# A nanobody against a DUF3848 domain-containing protein

Our target was a DUF3848 domain-containing protein from Lachnospiraceae: MEEKIQSLYQKLRDISALYLIYRMQNNVEQVKKIIPEIQEFVLWFLDENRFGVEEELYQGMCQNIIVILDDILQAMEQEDIVLLHDAVAYGLMEYLQLFVEEEQEEGTDDNL

The starting nanobody, numbered sequentially along its chain, was: EVQLVESGGGLVQAGGSLRLSCVASGITVGRAILAWYRQPPGNERDWVATIVLRFTRYADSVKGRFTVSRDNAKNTLYLQMNSLEPEDTATYYCWDLLNEIWGQGTLVTVSS

Structure prediction before any mutation:
Amino acid sequence: MEEKIQSLYQKLRDISALYLIYRMQNNVEQVKKIIPEIQEFVLWFLDENRFGVEEELYQGMCQNIIVILDDILQAMEQEDIVLLHDAVAYGLMEYLQLFVEEEQEEGTDDNL
Amino acid sequence: EVQLVESGGGLVQAGGSLRLSCVASGITVGRAILAWYRQPPGNERDWVATIVLRFTRYADSVKGRFTVSRDNAKNTLYLQMNSLEPEDTATYYCWDLLNEIWGQGTLVTVSS
């Protein structure tokens, strides 16, 4: 599962980067192609308290993931590329990041 | 093949109740990410409710009046609608995230 989460995170990061680089590049069809992976992660997260955190915190995280999912669904239905980008980059990817290590934290030349 | 068939729509007076059904084939309702949407005449589809595993979420406009449930033995999703208002008049659709499939819809008309 962790390898699948890493792969999904990278795909969404690439989609988000293209959206930003090409000034609101249409992201709807790209996200549609990876819906099976998004669903697998969401079902996996919601099925069990994987962090072993306090149950009230876990329930809050689950409710937030459902909100993010609903935003993605609405964005794809309405072809709202701004909402879709926000729900992915500032919602779903933050939850995926909890299960991956940032192996691409290569410093730029600007950082020492 | 995945199919979703909505039923239970009709004409009802304001303040009345109605229960919509969405019979699924090709997916297992208890393990799917499902939603109800509605399309008022001449308007865009609006999100109504989402159900995934044990979690449900509702649009503010229907919260407290509508309830989503399912019967896994019949592989059927339900929308119980109470305290209906003329503004609830719409064609109601169930939606399956993974296959991006809508049903054919069922019309609900709420008269004063």

All structures and outcomes here came from computation, so take them as plausible predictions that no experiment has checked.

## CDR2 and its neighboring loops

We began with T50H+L98E+E100S. The nanobody's T50 donated a hydrogen bond to the target's D70, while its L98 rested on target P36 and Q39, and its E100 on target K32. In simulations of the complex, this variant was predicted to bind far less favorably than the start. No reliable pose emerged. Losing the hydrogen bond or putting a charge beside P36 could have hurt, but we could not separate the changes.

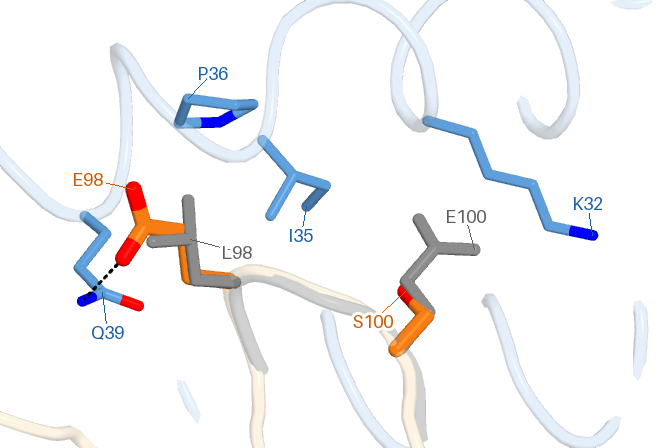
L98E and E100S near target K32, I35, P36 and Q39, with old side chains in gray, new ones in orange and target residues in blue. These views use one predicted model apiece and draw its polar contacts as dashes; the text follows the consensus of the predictions, so the two can differ.

Next came F55N, in CDR2, where the phenylalanine lay against the target's L46, Q59, C62 and I66. The modelled interface was much less stable, and the nanobody could not be placed with confidence. A small, polar asparagine was probably a poor cover for that largely nonpolar patch.

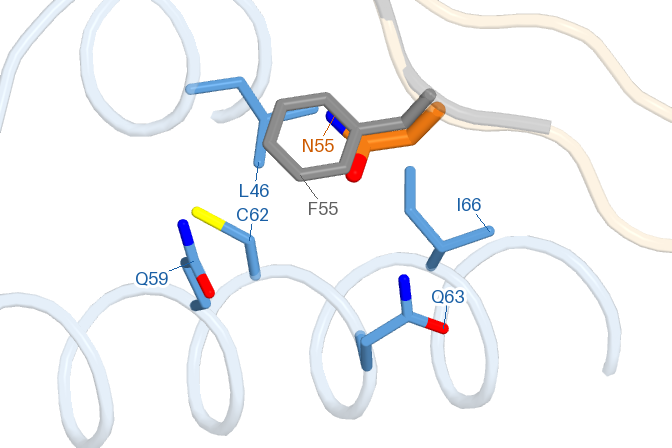
F55N with target L46, Q59, C62, Q63 and I66.

R31H+F55Y+R57M changed the same ring along with two arginines. R31 formed a salt bridge with target D47, and R57 formed one with target D70 while lying across I66 and V67. With these swapped in, the nanobody ended up a far weaker binder in the prediction, its position uncertain. Giving up the salt bridges may have been costly, though the tyrosine's hydroxyl could also have contributed.

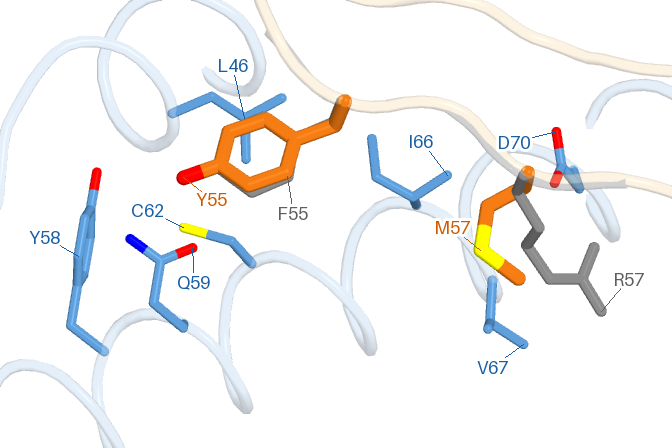
F55Y and R57M, laid onto the earlier pose, with target L46, Y58, Q59, C62, I66, V67 and D70.

L98M replaced only the CDR3 leucine that touched the target's P36 and Q39. When we introduced it, we saw looser predicted binding and no dependable pose. Methionine is also hydrophobic, so leucine's branched, less flexible shape may have mattered.

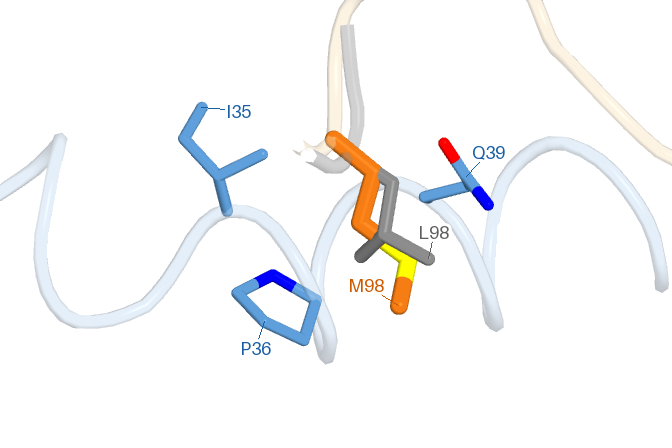
L98M beside target I35, P36 and Q39.

Back in CDR2, L53I altered a side chain nestled against target L43, L46 and D47. Here, predicted binding suffered badly. Without a trustworthy pose, we could only guess that branching closer to the backbone suited this loop poorly. The start remained our working design.

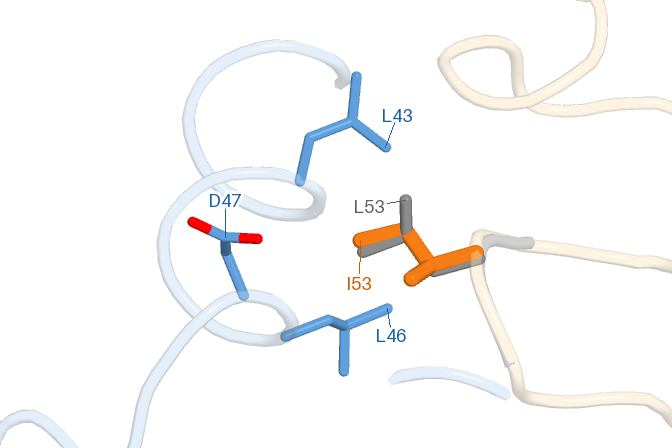
L53I next to target L43, L46 and D47.

## CDR3 and the surface from K32 to E77

E100M took the glutamate that lay against the target's K32 and made it nonpolar. In simulations, the variant was predicted to bind more favorably, and it became the working design. Methionine still touched K32, while the nanobody's V52 lost contact with target I66. Those contacts did not explain the gain, although shedding a negative charge may have helped against this acidic target.

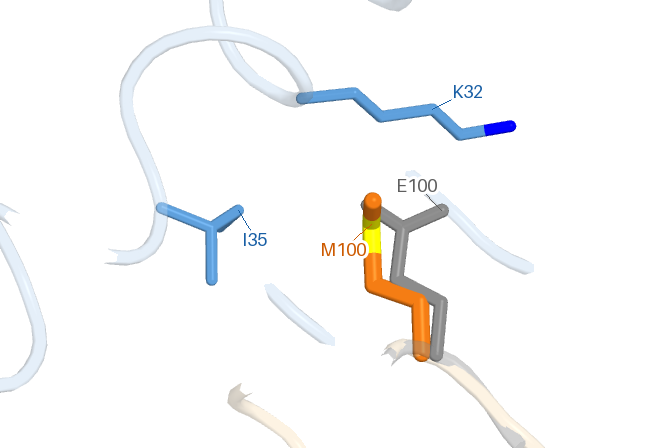
E100M with target K32 and I35.

On that background we tried R31K+T56V+L97P. R31 was paired with target D47, T56 only grazed target Q63, and L97 sat against target I35 and L73. The computed interface was far less stable, with no convincing placement of the nanobody. Proline restricts the backbone and might have distorted CDR3, but it was not tested alone.

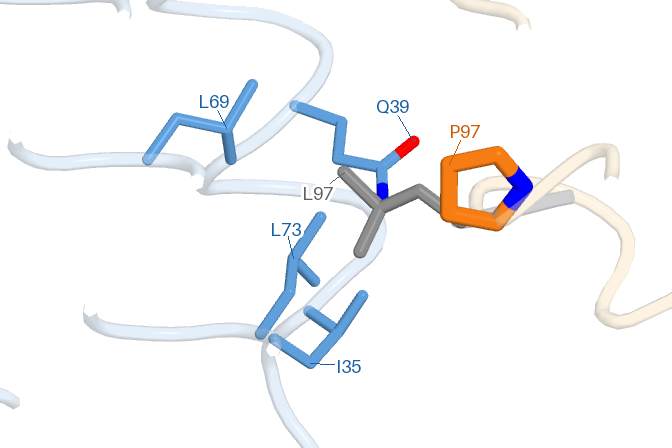
L97P among target I35, Q39, L69 and L73.

W95E replaced a CDR3 tryptophan that leaned on the target's L73. That swap left us with a much weaker predicted binder. The glutamate sat close to the target's E77, so charge repulsion probably compounded the loss of a nonpolar contact. Gains elsewhere, including a salt bridge from the nanobody's R45 to E77, did not make up for it.

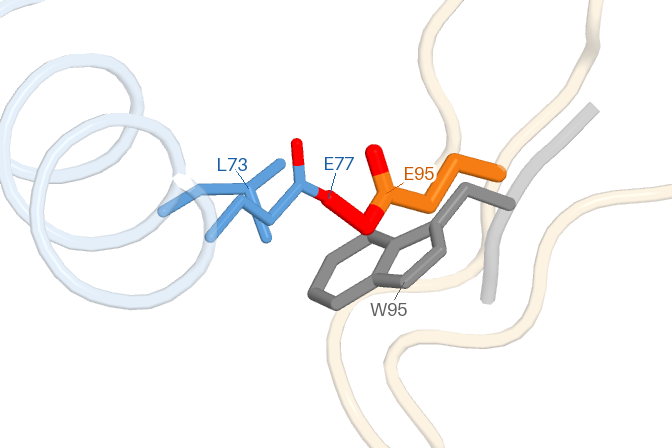
W95E near target L73 and E77.

Then came L97F, at the leucine touching target I35 and L73. With it introduced, the model showed tighter binding, and we carried it forward. The ring reached target I35, I38, Q39 and L69. The nanobody's M100 also picked up target M76, although its I33 let go of target L43. The larger side chain probably filled this mostly hydrophobic stretch of helical surface more completely.

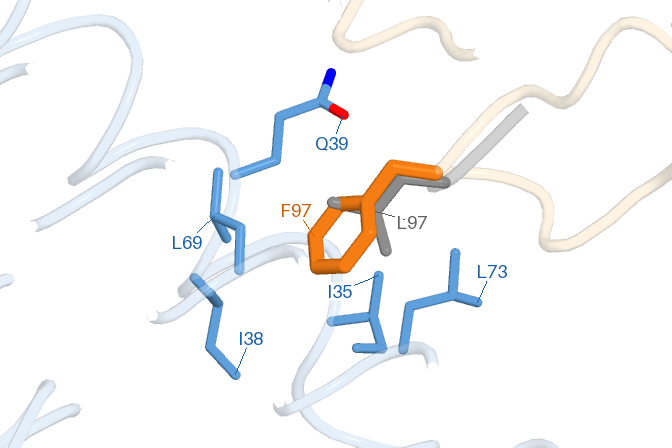
L97F with target I35, I38, Q39, L69 and L73.

## The surface around the target's L43 and L46

R31E+F55H+F97L touched all three loops. By now R31 merely brushed target Q39 and L43, while F55 covered target L46, Q59, C62 and I66, and F97 held the contacts just described. With this combination, predicted binding suffered. E31 stayed at the margin. H55 made a hydrogen bond to the backbone of target L46 but lost Q59, and L97 fell back to target I35 and L73. Reduced packing was a plausible cause, though we could not apportion the loss.

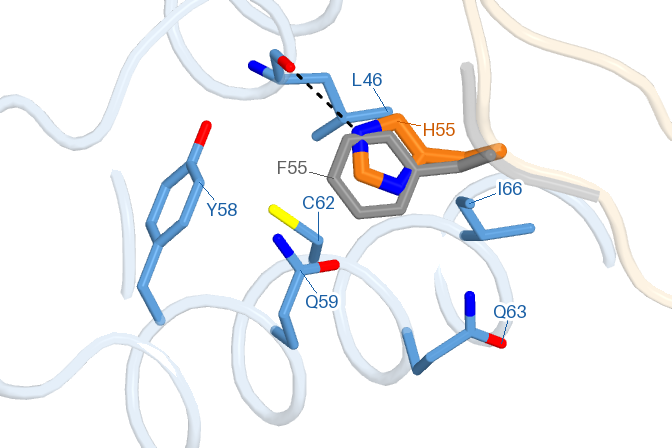
F55H with target L46, Y58, Q59, C62, Q63 and I66.

L53E put a charge in place of the leucine lying on target L43, L46 and D47. In the simulated complex, this variant was expected to bind less favorably than the working design. Glutamate still touched both target leucines, but its charge sat near D47, and the neighboring R54 of the nanobody lost its hydrogen bond to D47's backbone. Repulsion seemed likely. Since isoleucine had also fared badly here, shape probably mattered as well as charge.

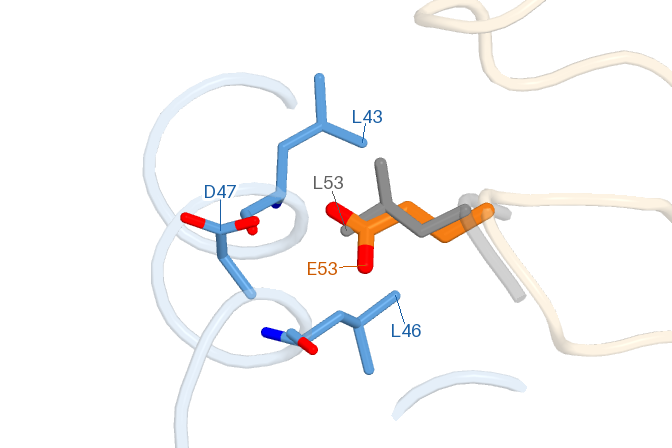
L53E against target L43, L46 and D47.

## Around the target's L73 and I66

A35L+W95V+M100Q redistributed bulk on the nanobody. Its A35, in CDR1, had no steady contact, its W95 touched target L73, and its M100 touched target K32 and M76. The interface was predicted to be more stable, and this became the working design. The nanobody's L35 now met target L73, and its I33 regained target L43, while V95 and Q100 barely reached the target. Leucine may have taken over the tryptophan's job, but no change here was isolated. Evidently position 95 did not need a large ring in this setting.

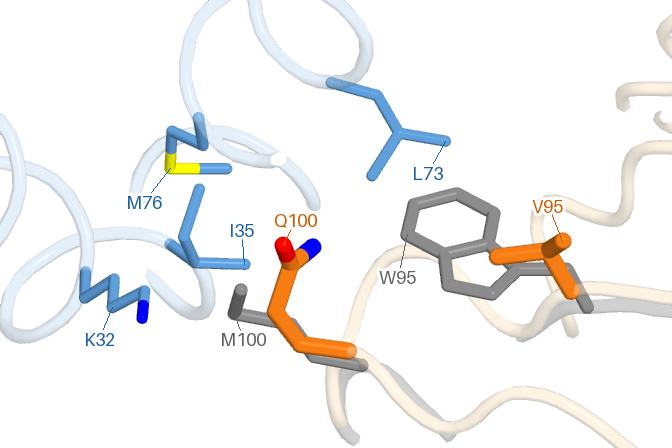
M100Q and W95V with target K32, I35, L73 and M76.

F55I offered a different hydrophobic side chain to target L46, Q59, C62 and I66. Swapping it in gave a weaker binder in the model. Isoleucine kept L46, C62 and I66 but missed Q59, and the nanobody's R54 lost its hydrogen bond to the backbone of target D47. Taken with the earlier variants, this suggested that the patch favored phenylalanine's broad, nonpolar face.

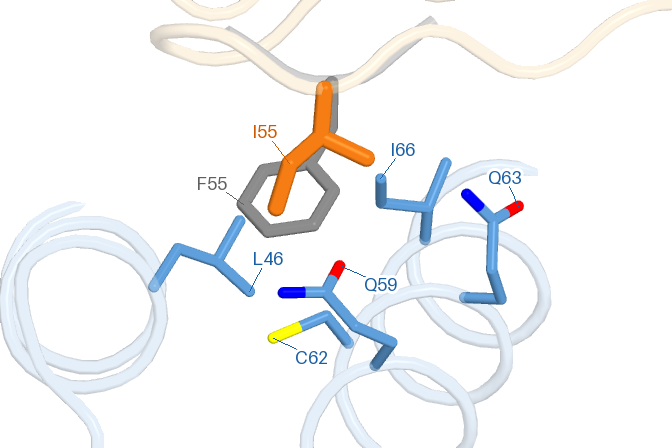
F55I beside target L46, Q59, C62, Q63 and I66.

F97V shrank the CDR3 ring, which by then spanned target I35, I38, Q39, L69 and L73. When we made this change, predicted binding loosened. Valine reached only L73, and the nanobody's framework Y37 lost its own contact with that residue. As with leucine, the side chain was probably too small to cover the site.

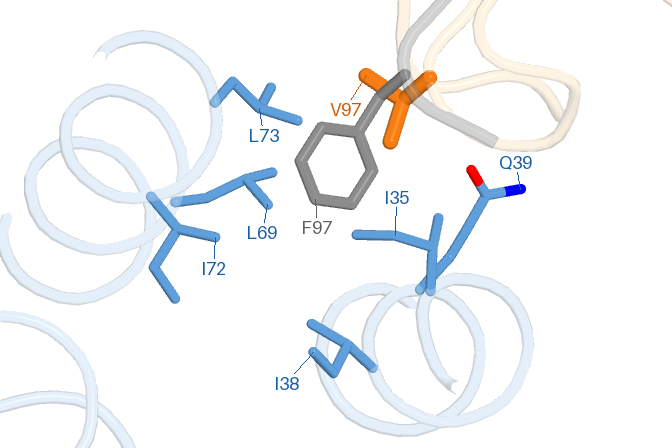
F97V among target I35, I38, Q39, L69, I72 and L73.

V52A+L53I+R57K was chemically conservative and confined to CDR2. V52 touched target L46, L53 touched target L43, L46 and D47, and R57 lay over target I66 and V67 while pairing with D70. Computed binding suffered greatly. A52 hardly reached L46, whereas I53 kept the leucine's partners. K57 added target Q63 but lost the salt bridge. The nanobody's T50 also lost its hydrogen bond to D70, though its Y37 gained one. Disruption around D70 may have hurt, but L53I had been damaging on its own, so we could not single out the lysine.

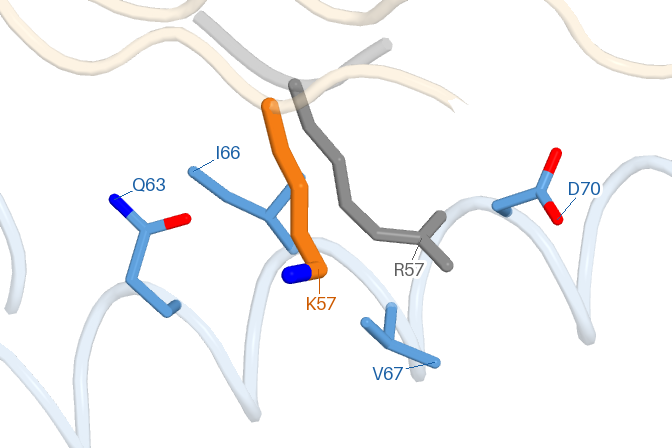
R57K with target Q63, I66, V67 and D70.

R31K+V52A+F97L changed the arginine skimming target Q39 and L43, the valine on target L46, and the ring stretching from target I35 to L73. In simulations, this variant was predicted to bind far less favorably than the working design, and the nanobody shifted on the target. K31 and A52 made only glancing contact, and L97 moved to target L69 and D70. The nanobody's I33 left target Q39, V42 and L69 for L46. Trimming two hydrophobic side chains together may have unseated the pose.

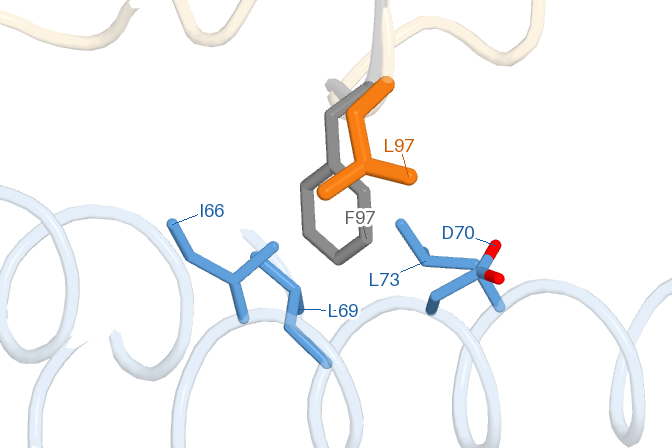
F97L, with the old binder laid onto the new pose, near target I66, L69, D70 and L73.

## The whole interface

The best design overall carried A35L+W95V+L97F+E100Q. It was predicted to bind far better than the start, with a confidently modelled interface.

Its sequence was: EVQLVESGGGLVQAGGSLRLSCVASGITVGRAILLWYRQPPGNERDWVATIVLRFTRYADSVKGRFTVSRDNAKNTLYLQMNSLEPEDTATYYCVDFLNQIWGQGTLVTVSS

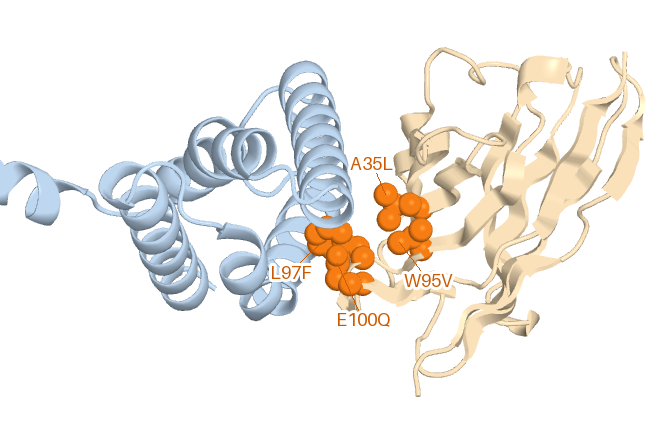
The final complex, with the target in pale blue, the nanobody in pale orange and side chains that differ from the start as orange spheres.

So what did this target want? Above all, the predictions favored well-fitted hydrophobic side chains on its helices. Phenylalanine was preferred at nanobody position 97, across target I35, I38, Q39, L69 and L73, and at position 55, over target L46, Q59, C62 and I66. Leucine was preferred at 53, against target L43 and L46, and at 98, against target P36 and Q39. The nanobody's I33, L35 and V52 completed this packing, though their individual worth was not tested.

The favored design also met the target's acidic residues with complementary partners, none varied alone: T50 and R57 engaged target D70, R45 paired with target E77, and R54 hydrogen-bonded to the backbone of target D47. At nanobody position 100, the predictions favored uncharged methionine or, alongside other changes, glutamine.

They argued against glutamate at 53 or 95, close to the target's own negative charges, and against smaller side chains at 55 or 97. Even swaps as mild as L53I and L98M weakened predicted binding, so the shape of a hydrophobic side chain appeared to matter along with its chemistry.